# Side-chain changes in a nanobody designed against a YbaB/EbfC family protein

The target is a YbaB/EbfC family DNA-binding protein from Nocardia.

Target sequence: MIESMDDLEGLVRRQLYRMQGFSEDVARVRAREVSEDGAIAVEVDGNGALRNLEFSGDISRMSPEEFERVLVDTANAAAQQAFARLSELITDFNGERSEQVGG

Starting nanobody, numbered sequentially along the chain: EVQLQESGGGLVQAGGSLRLSCAASGSTFSNFIAGWYRQAPGKQREVVAVILVNGSANYVDSVKGRFTISRDNAKNTVYLQMNSLKPEDTAVYYCNVFDNFFGRPKEWGKGTLVTVSS

Predicted starting complex, target first:
Amino acid sequence: MIESMDDLEGLVRRQLYRMQGFSEDVARVRAREVSEDGAIAVEVDGNGALRNLEFSGDISRMSPEEFERVLVDTANAAAQQAFARLSELITDFNGERSEQVGG
Amino acid sequence: EVQLQESGGGLVQAGGSLRLSCAASGSTFSNFIAGWYRQAPGKQREVVAVILVNGSANYVDSVKGRFTISRDNAKNTVYLQMNSLKPEDTAVYYCNVFDNFFGRPKEWGKGTLVTVSS
């Protein structure tokens, strides 16, 4: 129950902080995956876009076709992890709203 | 489908430099990961450098510090600046592109020959 203008201002400020925190968490979503042989590591953002790529010395032994397949498979696995992380953030944000209100 | 054309190869003395170009057509280049590959006489084709859509690049150890991959999405073009060239860099150089869904184009281009004389 809001009993004064100070109570209303406090409620609004807390909701703004919660929204800002969620927005920051979404913007920070990253997922990293390493291929089974360790030759390729990939990092993606919350949209599944490639943000970083790392090679090991083993990369020089791969055919171009194997390299491309491993890269694509690793990037897709990382994207699935990023999407799962985003889904968790959305679920948690909605759950906090329900529990904080108490009713 | 993406069509690729390599150019810029030639004969150069050791220690010299060359700039390779890879022109892409097919209107989807800006969303692709691009790479340079090479095939030396009697050897299997190998990856040399890769550049991501965001411009982040990576290199095999044998060329790191000497080669620079770059892209110009407005021109649908990928470049390989090759400095401090060695006879071991002699090869036919190829570019290719791929995305997460379909991989690379079905056929390699003709490539561009780089010969580094001692």

All structures are computed, and each effect reflects how a predicted interface is rated, not a measurement.

## 1. Ile33Trp + Leu52Phe + Ser56Phe

These changes rank worse than the starting nanobody, which remains the template. In CDR1, Trp33 leaves the target's Leu50 for Glu68 and Leu71. In CDR2, Phe52 trades target Asn52 for Leu71, while Phe56 stays peripheral. The binder's Phe98 loses its own contact with Leu71, so the new rings may displace existing packing, although no single change can be blamed.

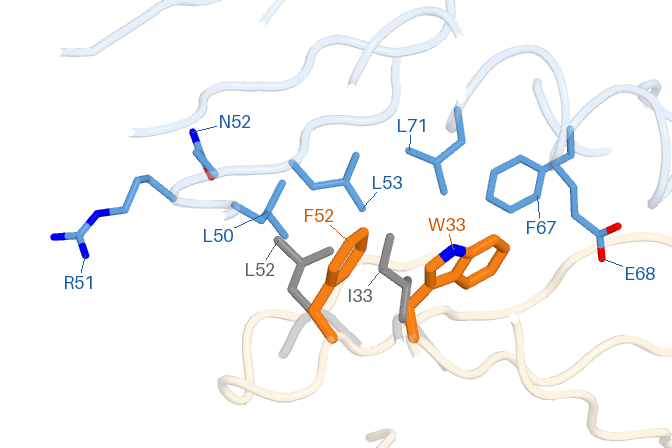
Leu52Phe and Ile33Trp near target Leu50, Leu53, Glu68 and Leu71, with old side chains in gray, new ones in orange and target residues in blue. Throughout, dashed lines are the polar contacts of just the one model drawn; some don't hold up in repeat predictions, and the text doesn't count them.

## 2. Arg104Pro

Arg104Pro leaves the prediction about level, and the template is kept. The CDR3 arginine forms salt bridges with target Glu65 and Glu68, whereas proline only rests against Glu68. The charge pairs thus appear dispensable, perhaps because exposed salt bridges compete with water.

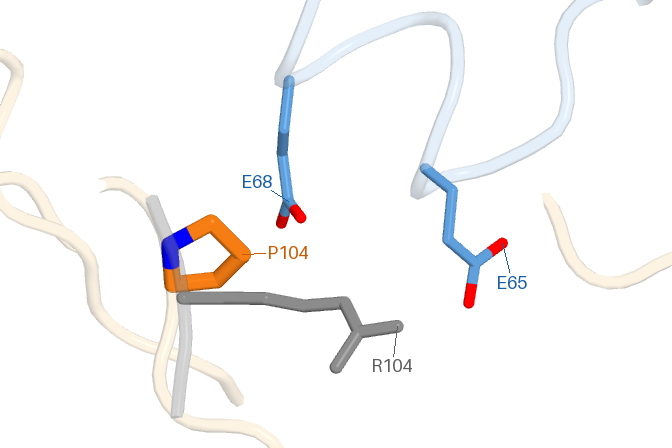
Arg104Pro with target Glu65 and Glu68.

## 3. Val50Gly

The predicted effect of Val50Gly is strongly negative. In the template, this CDR2 valine sits against a hydrophobic cluster formed by target Leu53, Phe55 and Phe67. With glycine, the binder cannot be placed reliably. Removing the side chain probably leaves a cavity and loosens the strand, and valine is retained.

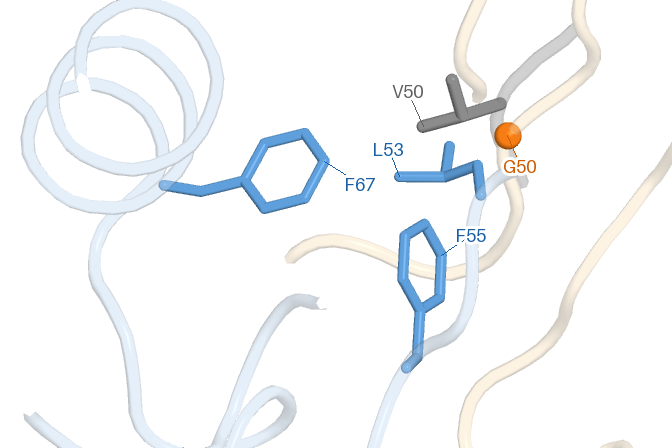
Val50Gly with target Leu53, Phe55 and Phe67.

## 4. Ile33His

With Ile33His, the design ranks about the same and is not adopted. Histidine contacts target Leu50 as isoleucine does, and the binder's Ser56 gains a hydrogen bond to target Asn52. Position 33 seems to tolerate a more polar side chain that still reaches the leucine.

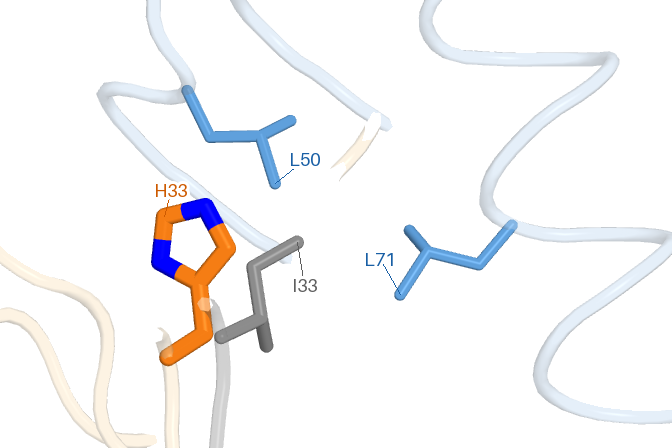
Ile33His with target Leu50 and Leu71.

## 5. Ile33Leu + Phe98Trp + Arg104His

This combination comes out behind in the prediction and is set aside. No dependable binding geometry emerges, so only the old contacts are known: Ile33 with target Leu50, Arg104 with the glutamates, and Phe98 of CDR3 with Glu68, Leu71 and Val72 on a target helix. Positions 33 and 104 tolerate other substitutions, which makes the larger ring at 98 a plausible but unproven cause.

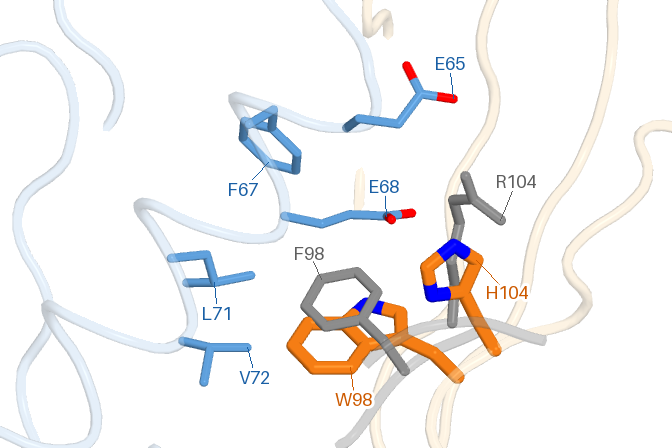
Phe98Trp and Arg104His with target Glu65, Glu68, Leu71 and Val72.

## 6. Asn58Gln

Asn58Gln is expected to enhance affinity, and the design becomes the template. In CDR2, asparagine hydrogen-bonds to the backbone of target Leu53 and contacts Phe55. Glutamine keeps that bond and lies along Leu53, Glu54 and Phe55. Its extra methylene may let it settle more comfortably against this strand.

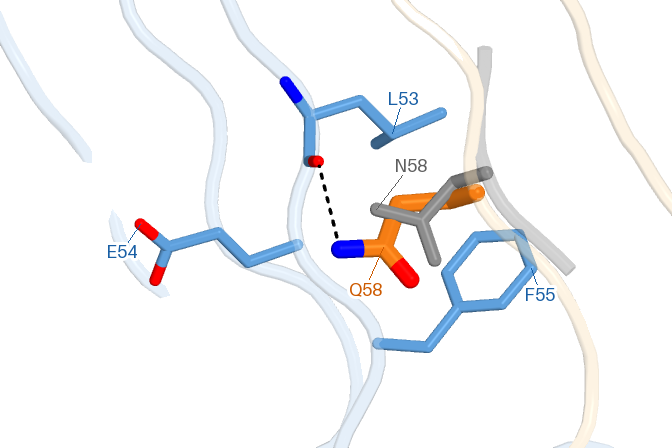
Asn58Gln with target Leu53, Glu54 and Phe55.

## 7. Gln58Met + Phe98Leu + Phe102Leu

A large predicted loss follows these changes, and the template stands. Methionine cannot reproduce the hydrogen bond from Gln58 to the target backbone, and leucine at 98 removes the ring that meets target Glu68 and Leu71. Phe102, also in CDR3, only grazes target Val72 beforehand. The new complex is too uncertain to separate these effects.

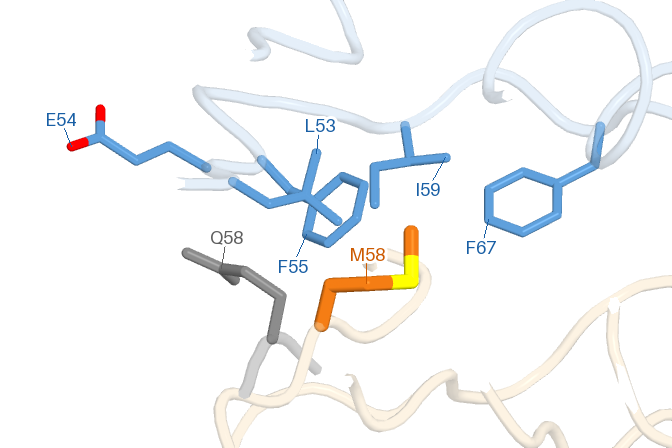
Gln58Met with target Leu53, Glu54 and Phe55.

## 8. Leu52Ile + Asn54Pro + Gly103Asn

The design carrying these changes ranks far worse and is dropped. Ile52 preserves the contacts with target Leu50, Asn52 and Leu53, and Asn103 in CDR3 makes no lasting contact. Pro54 gives up the asparagine's hydrogen bond to the backbone of target Arg51, and the binder's Gln58 also loses its backbone bond. Proline may distort CDR2 along the target strand, but its effect is not isolated.

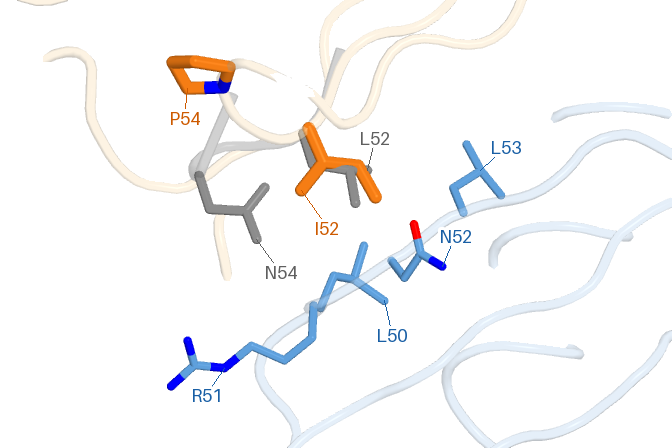
Leu52Ile and Asn54Pro with target Leu50, Arg51, Asn52 and Leu53.

## 9. Gln58Ile

Gln58Ile is expected to reduce affinity sharply, so glutamine stays. The model no longer settles on a convincing complex. Isoleucine lacks the amide that bonds to the backbone of target Leu53, and it branches at the beta carbon, placing bulk near its own main chain. Either feature could disturb the fit against the strand.

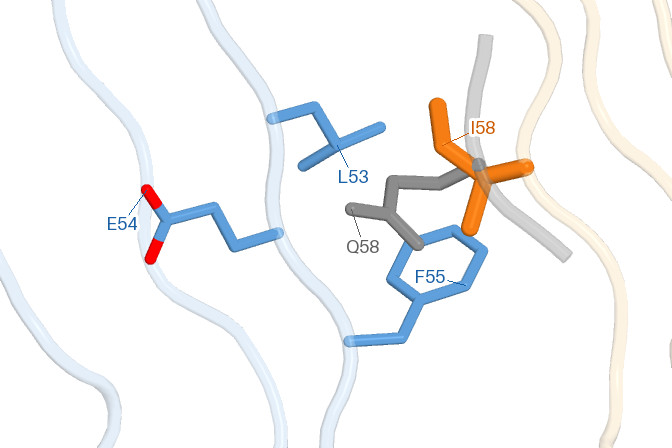
Gln58Ile with target Leu53, Glu54 and Phe55.

## 10. Gln58Ala

Gln58Ala comes out ahead in the prediction and becomes the template. Alanine gives up the hydrogen bond and the contact with target Glu54 but still touches Leu53 and Phe55, while the binder's framework Glu46 now reaches target Ser60. The bond is therefore not essential, and branching becomes the likelier problem with isoleucine. A methyl group may permit a close approach, which flexible glutamine can also accommodate.

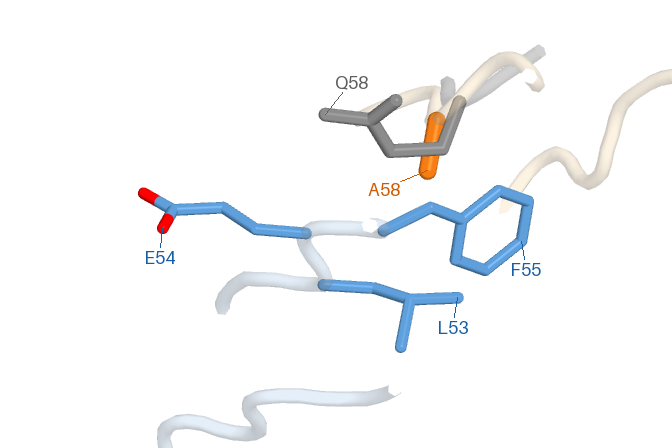
Gln58Ala with target Leu53, Glu54 and Phe55.

## 11. Ile33Leu + Ser56Arg + Ala58Ile

Together, these changes have a strongly negative predicted effect and are not kept. The binder's placement becomes unreliable. Arginine replaces a serine that hydrogen-bonds to the backbone of target Arg51, potentially bringing like charges together, and Leu33 alters the side chain facing target Leu50. Given design 9, however, isoleucine at 58 could account for the loss alone.

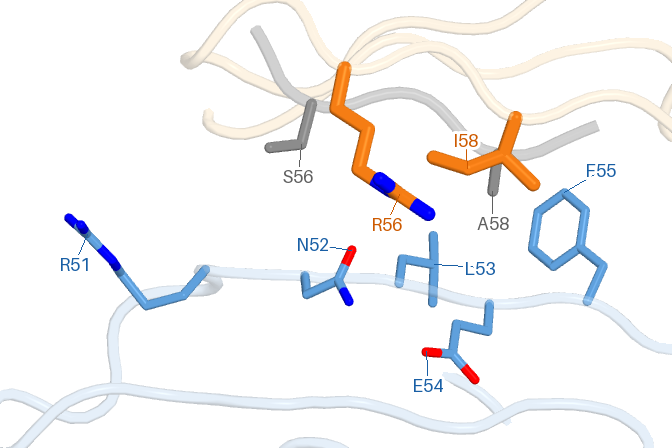
Ala58Ile and Ser56Arg with the target strand from Arg51 to Phe55.

## 12. Tyr59Thr + Phe98His + Arg104Ser

The predicted effect is neutral, leaving the template unchanged. His98 hydrogen-bonds to target Glu68 but lacks the phenylalanine's contact with Leu71, so a polar interaction may offset a hydrophobic one. Position 59 in CDR2 only brushes target Phe55 with either residue. Arg104 has no persistent contact in this template, so serine presumably costs little.

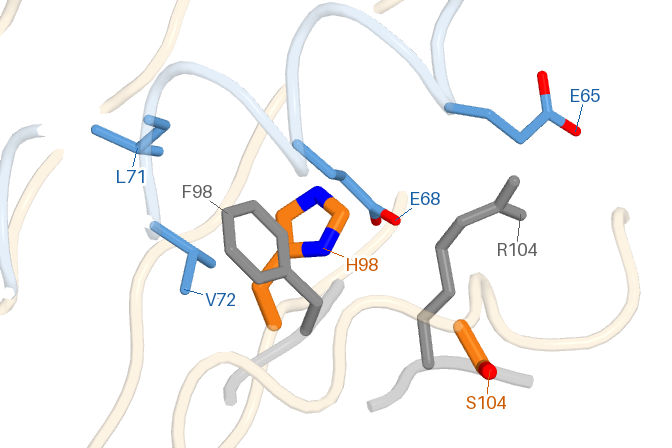
Phe98His and Arg104Ser with target Glu65, Glu68, Leu71 and Val72.

## 13. Asn100Gln + Phe101Asn + Gly103Gln

These CDR3 changes give a predicted gain, and all are carried forward as the template. Asn100 scarcely reaches target Val72, whereas Gln100 hydrogen-bonds to the Gly48 backbone, lies against Leu50 and bonds to Asn76 through its own main chain. The binder's Tyr37 and Asn96 also gain contacts with target Glu68, and Phe98 with Val72. The longer reach of Gln100 is the most visible explanation, although positions 101 and 103, without stable target contacts before or after, may help shape the loop.

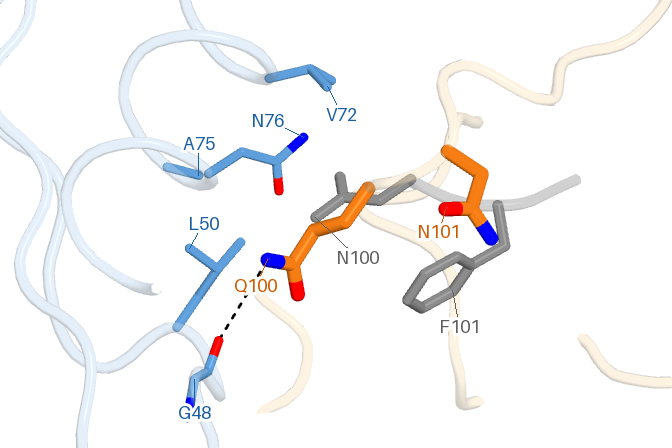
Asn100Gln and Phe101Asn with target Gly48, Leu50, Val72 and Asn76.

## 14. Leu52Tyr

The prediction places Leu52Tyr behind the template, and leucine is retained. Like phenylalanine in design 1, tyrosine exchanges target Asn52 for Leu71. Its binder neighbors shift as well: Ile33 loses target Leu50, Val50 moves from Leu53 to Leu71, and Asn54 switches its backbone partner from Arg51 to Leu50. An aromatic ring seems too bulky to preserve the original fit.

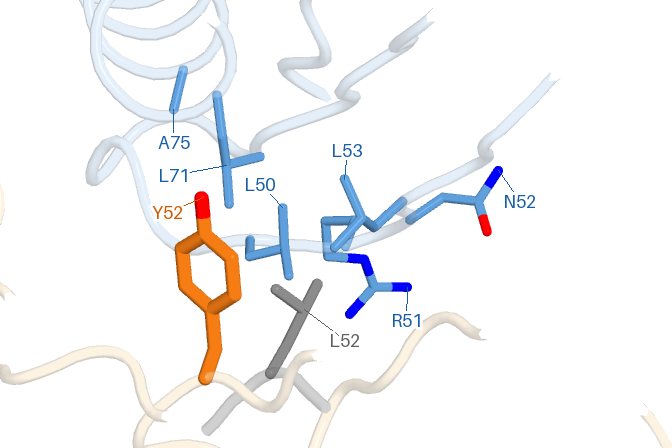
Leu52Tyr with target Leu50, Asn52, Leu53 and Leu71.

## 15. Ser56Ile + Ala58Val + Asn101Phe

This set ranks far worse, and none of it is adopted. Ile56 loses the serine's hydrogen bond to target Asn52, Val58 adds contact with Glu54, and Phe101 stays clear of the target. The contacts with target Glu68 and Val72 gained in design 13 disappear. A beta-branched residue at 58 again accompanies a large loss, though the other changes may contribute.

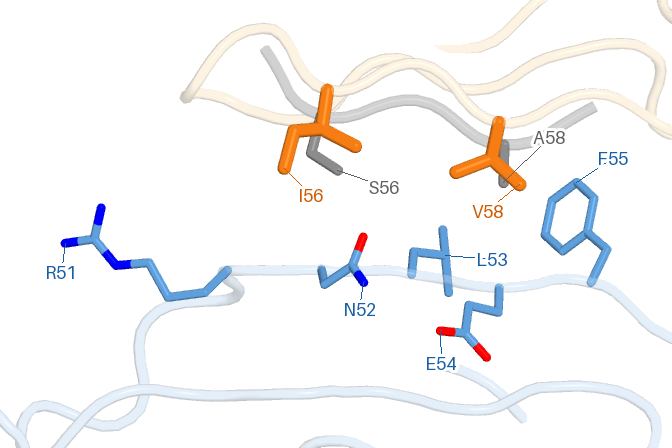
Ala58Val and Ser56Ile with the target strand from Arg51 to Phe55.

## 16. Asn96Tyr

For Asn96Tyr, the predicted effect is negative, and the template is kept. At the base of CDR3, tyrosine hydrogen-bonds to target Glu68 just as asparagine does. However, the binder's Tyr37 and Phe102 lose packing against that glutamate, and Gln100 loses its bond to Asn76. The rigid ring probably preserves its own bond at its neighbors' expense.

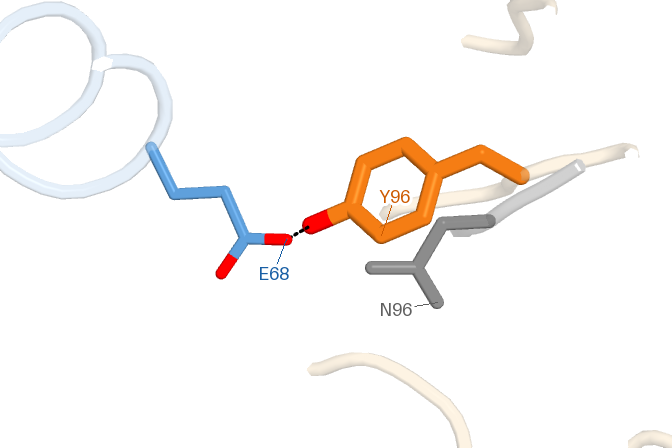
Asn96Tyr with target Glu68.

## 17. Leu52Glu

Leu52Glu produces a large predicted loss and is discarded. The binder's leucine nestles among target Leu50, Asn52 and Leu53, and with glutamate no trustworthy arrangement is found. Burying a carboxylate between leucines would strip it of water without supplying a countercharge, which is the likely cost.

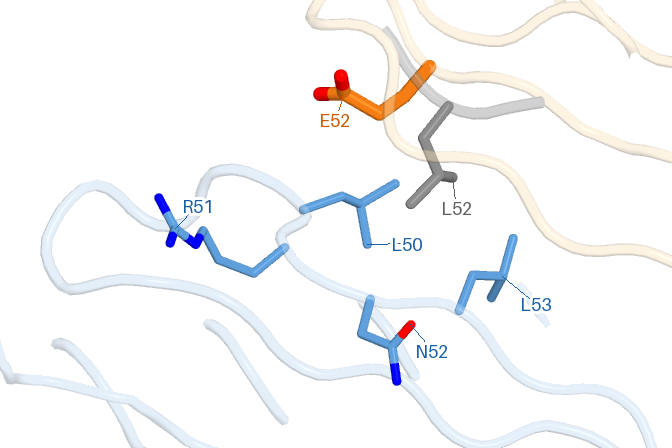
Leu52Glu with target Leu50, Asn52 and Leu53.

## 18. Phe102Met

Phe102Met ranks level with the template, which stays in place. Methionine keeps the contacts with target Glu68 and Arg69 and adds Val72. Meanwhile, the binder's Gln100 exchanges its bond to Gly48 for another to Asn76, and Arg104 loses contact with Glu65. These shifts appear to balance, suggesting that position 102 needs no aromatic ring.

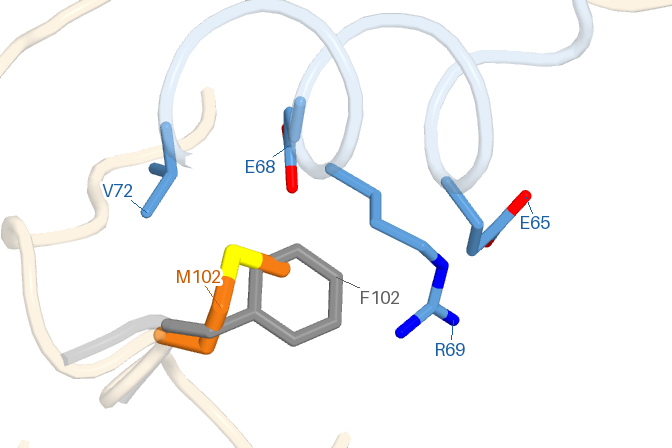
Phe102Met with target Glu68, Arg69 and Val72.

## 19. Val50Phe + Ser56Tyr + Asn96Lys

Little predicted difference results, and the changes are not carried forward. Phe50 keeps target Phe55 and Phe67 but loses Leu53, which Tyr56 now contacts while maintaining a hydrogen bond to Asn52. Lys96 forms a salt bridge with target Glu68, while the binder's Tyr37 loses packing there and Phe98 leaves Leu71. Gains and losses may cancel, so each change is known to be tolerated only in this combination.

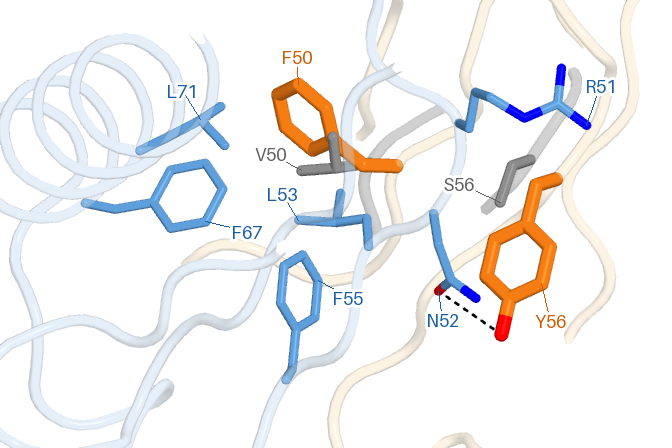
Val50Phe and Ser56Tyr with target Asn52, Leu53, Phe55 and Phe67.

## The final design and what the predictions favor

Design 13 is the best overall, with Asn58Ala + Asn100Gln + Phe101Asn + Gly103Gln relative to the start. It ranks far better than the starting nanobody, and its interface is predicted with confidence.

Final sequence: EVQLQESGGGLVQAGGSLRLSCAASGSTFSNFIAGWYRQAPGKQREVVAVILVNGSAAYVDSVKGRFTISRDNAKNTVYLQMNSLKPEDTAVYYCNVFDQNFQRPKEWGKGTLVTVSS

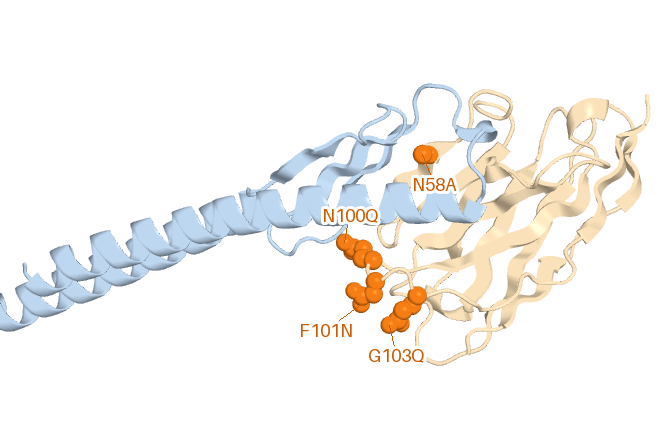
The final complex, with the target in pale blue, the binder in pale orange and side chains that differ from the start as orange spheres.

The predictions favor hydrophobic cover for target Leu50, Leu53, Phe55 and Phe67, supplied largely by the binder's Val50 and Leu52. Position 50 needs a nonpolar side chain, and leucine does best among the residues tried at 52. Along the target strand, alanine is preferred at binder position 58, followed by glutamine, while Asn54 and Ser56 provide hydrogen bonds. The framework residues Tyr37, Arg45, Val47 and Trp108 extend the interface over target Ile59, Pro64 and Phe67, although none is varied here.

On the target helix, the favored arrangement has a phenylalanine-sized ring at binder position 98 against Glu68, Leu71 and Val72, with Tyr37 and Asn96 donating hydrogen bonds to Glu68. Gln100, introduced alongside Asn101 and Gln103, links target Gly48 and Leu50 to Asn76. Binder positions 33, 102 and 104 allow some variation, and added salt bridges to Glu68 show no clear benefit.

The predictions argue against glycine at binder position 50, a negative charge or an aromatic ring at 52, beta-branching at 58 and tyrosine at 96. Proline at 54 is also suspect, although it appears only alongside other changes.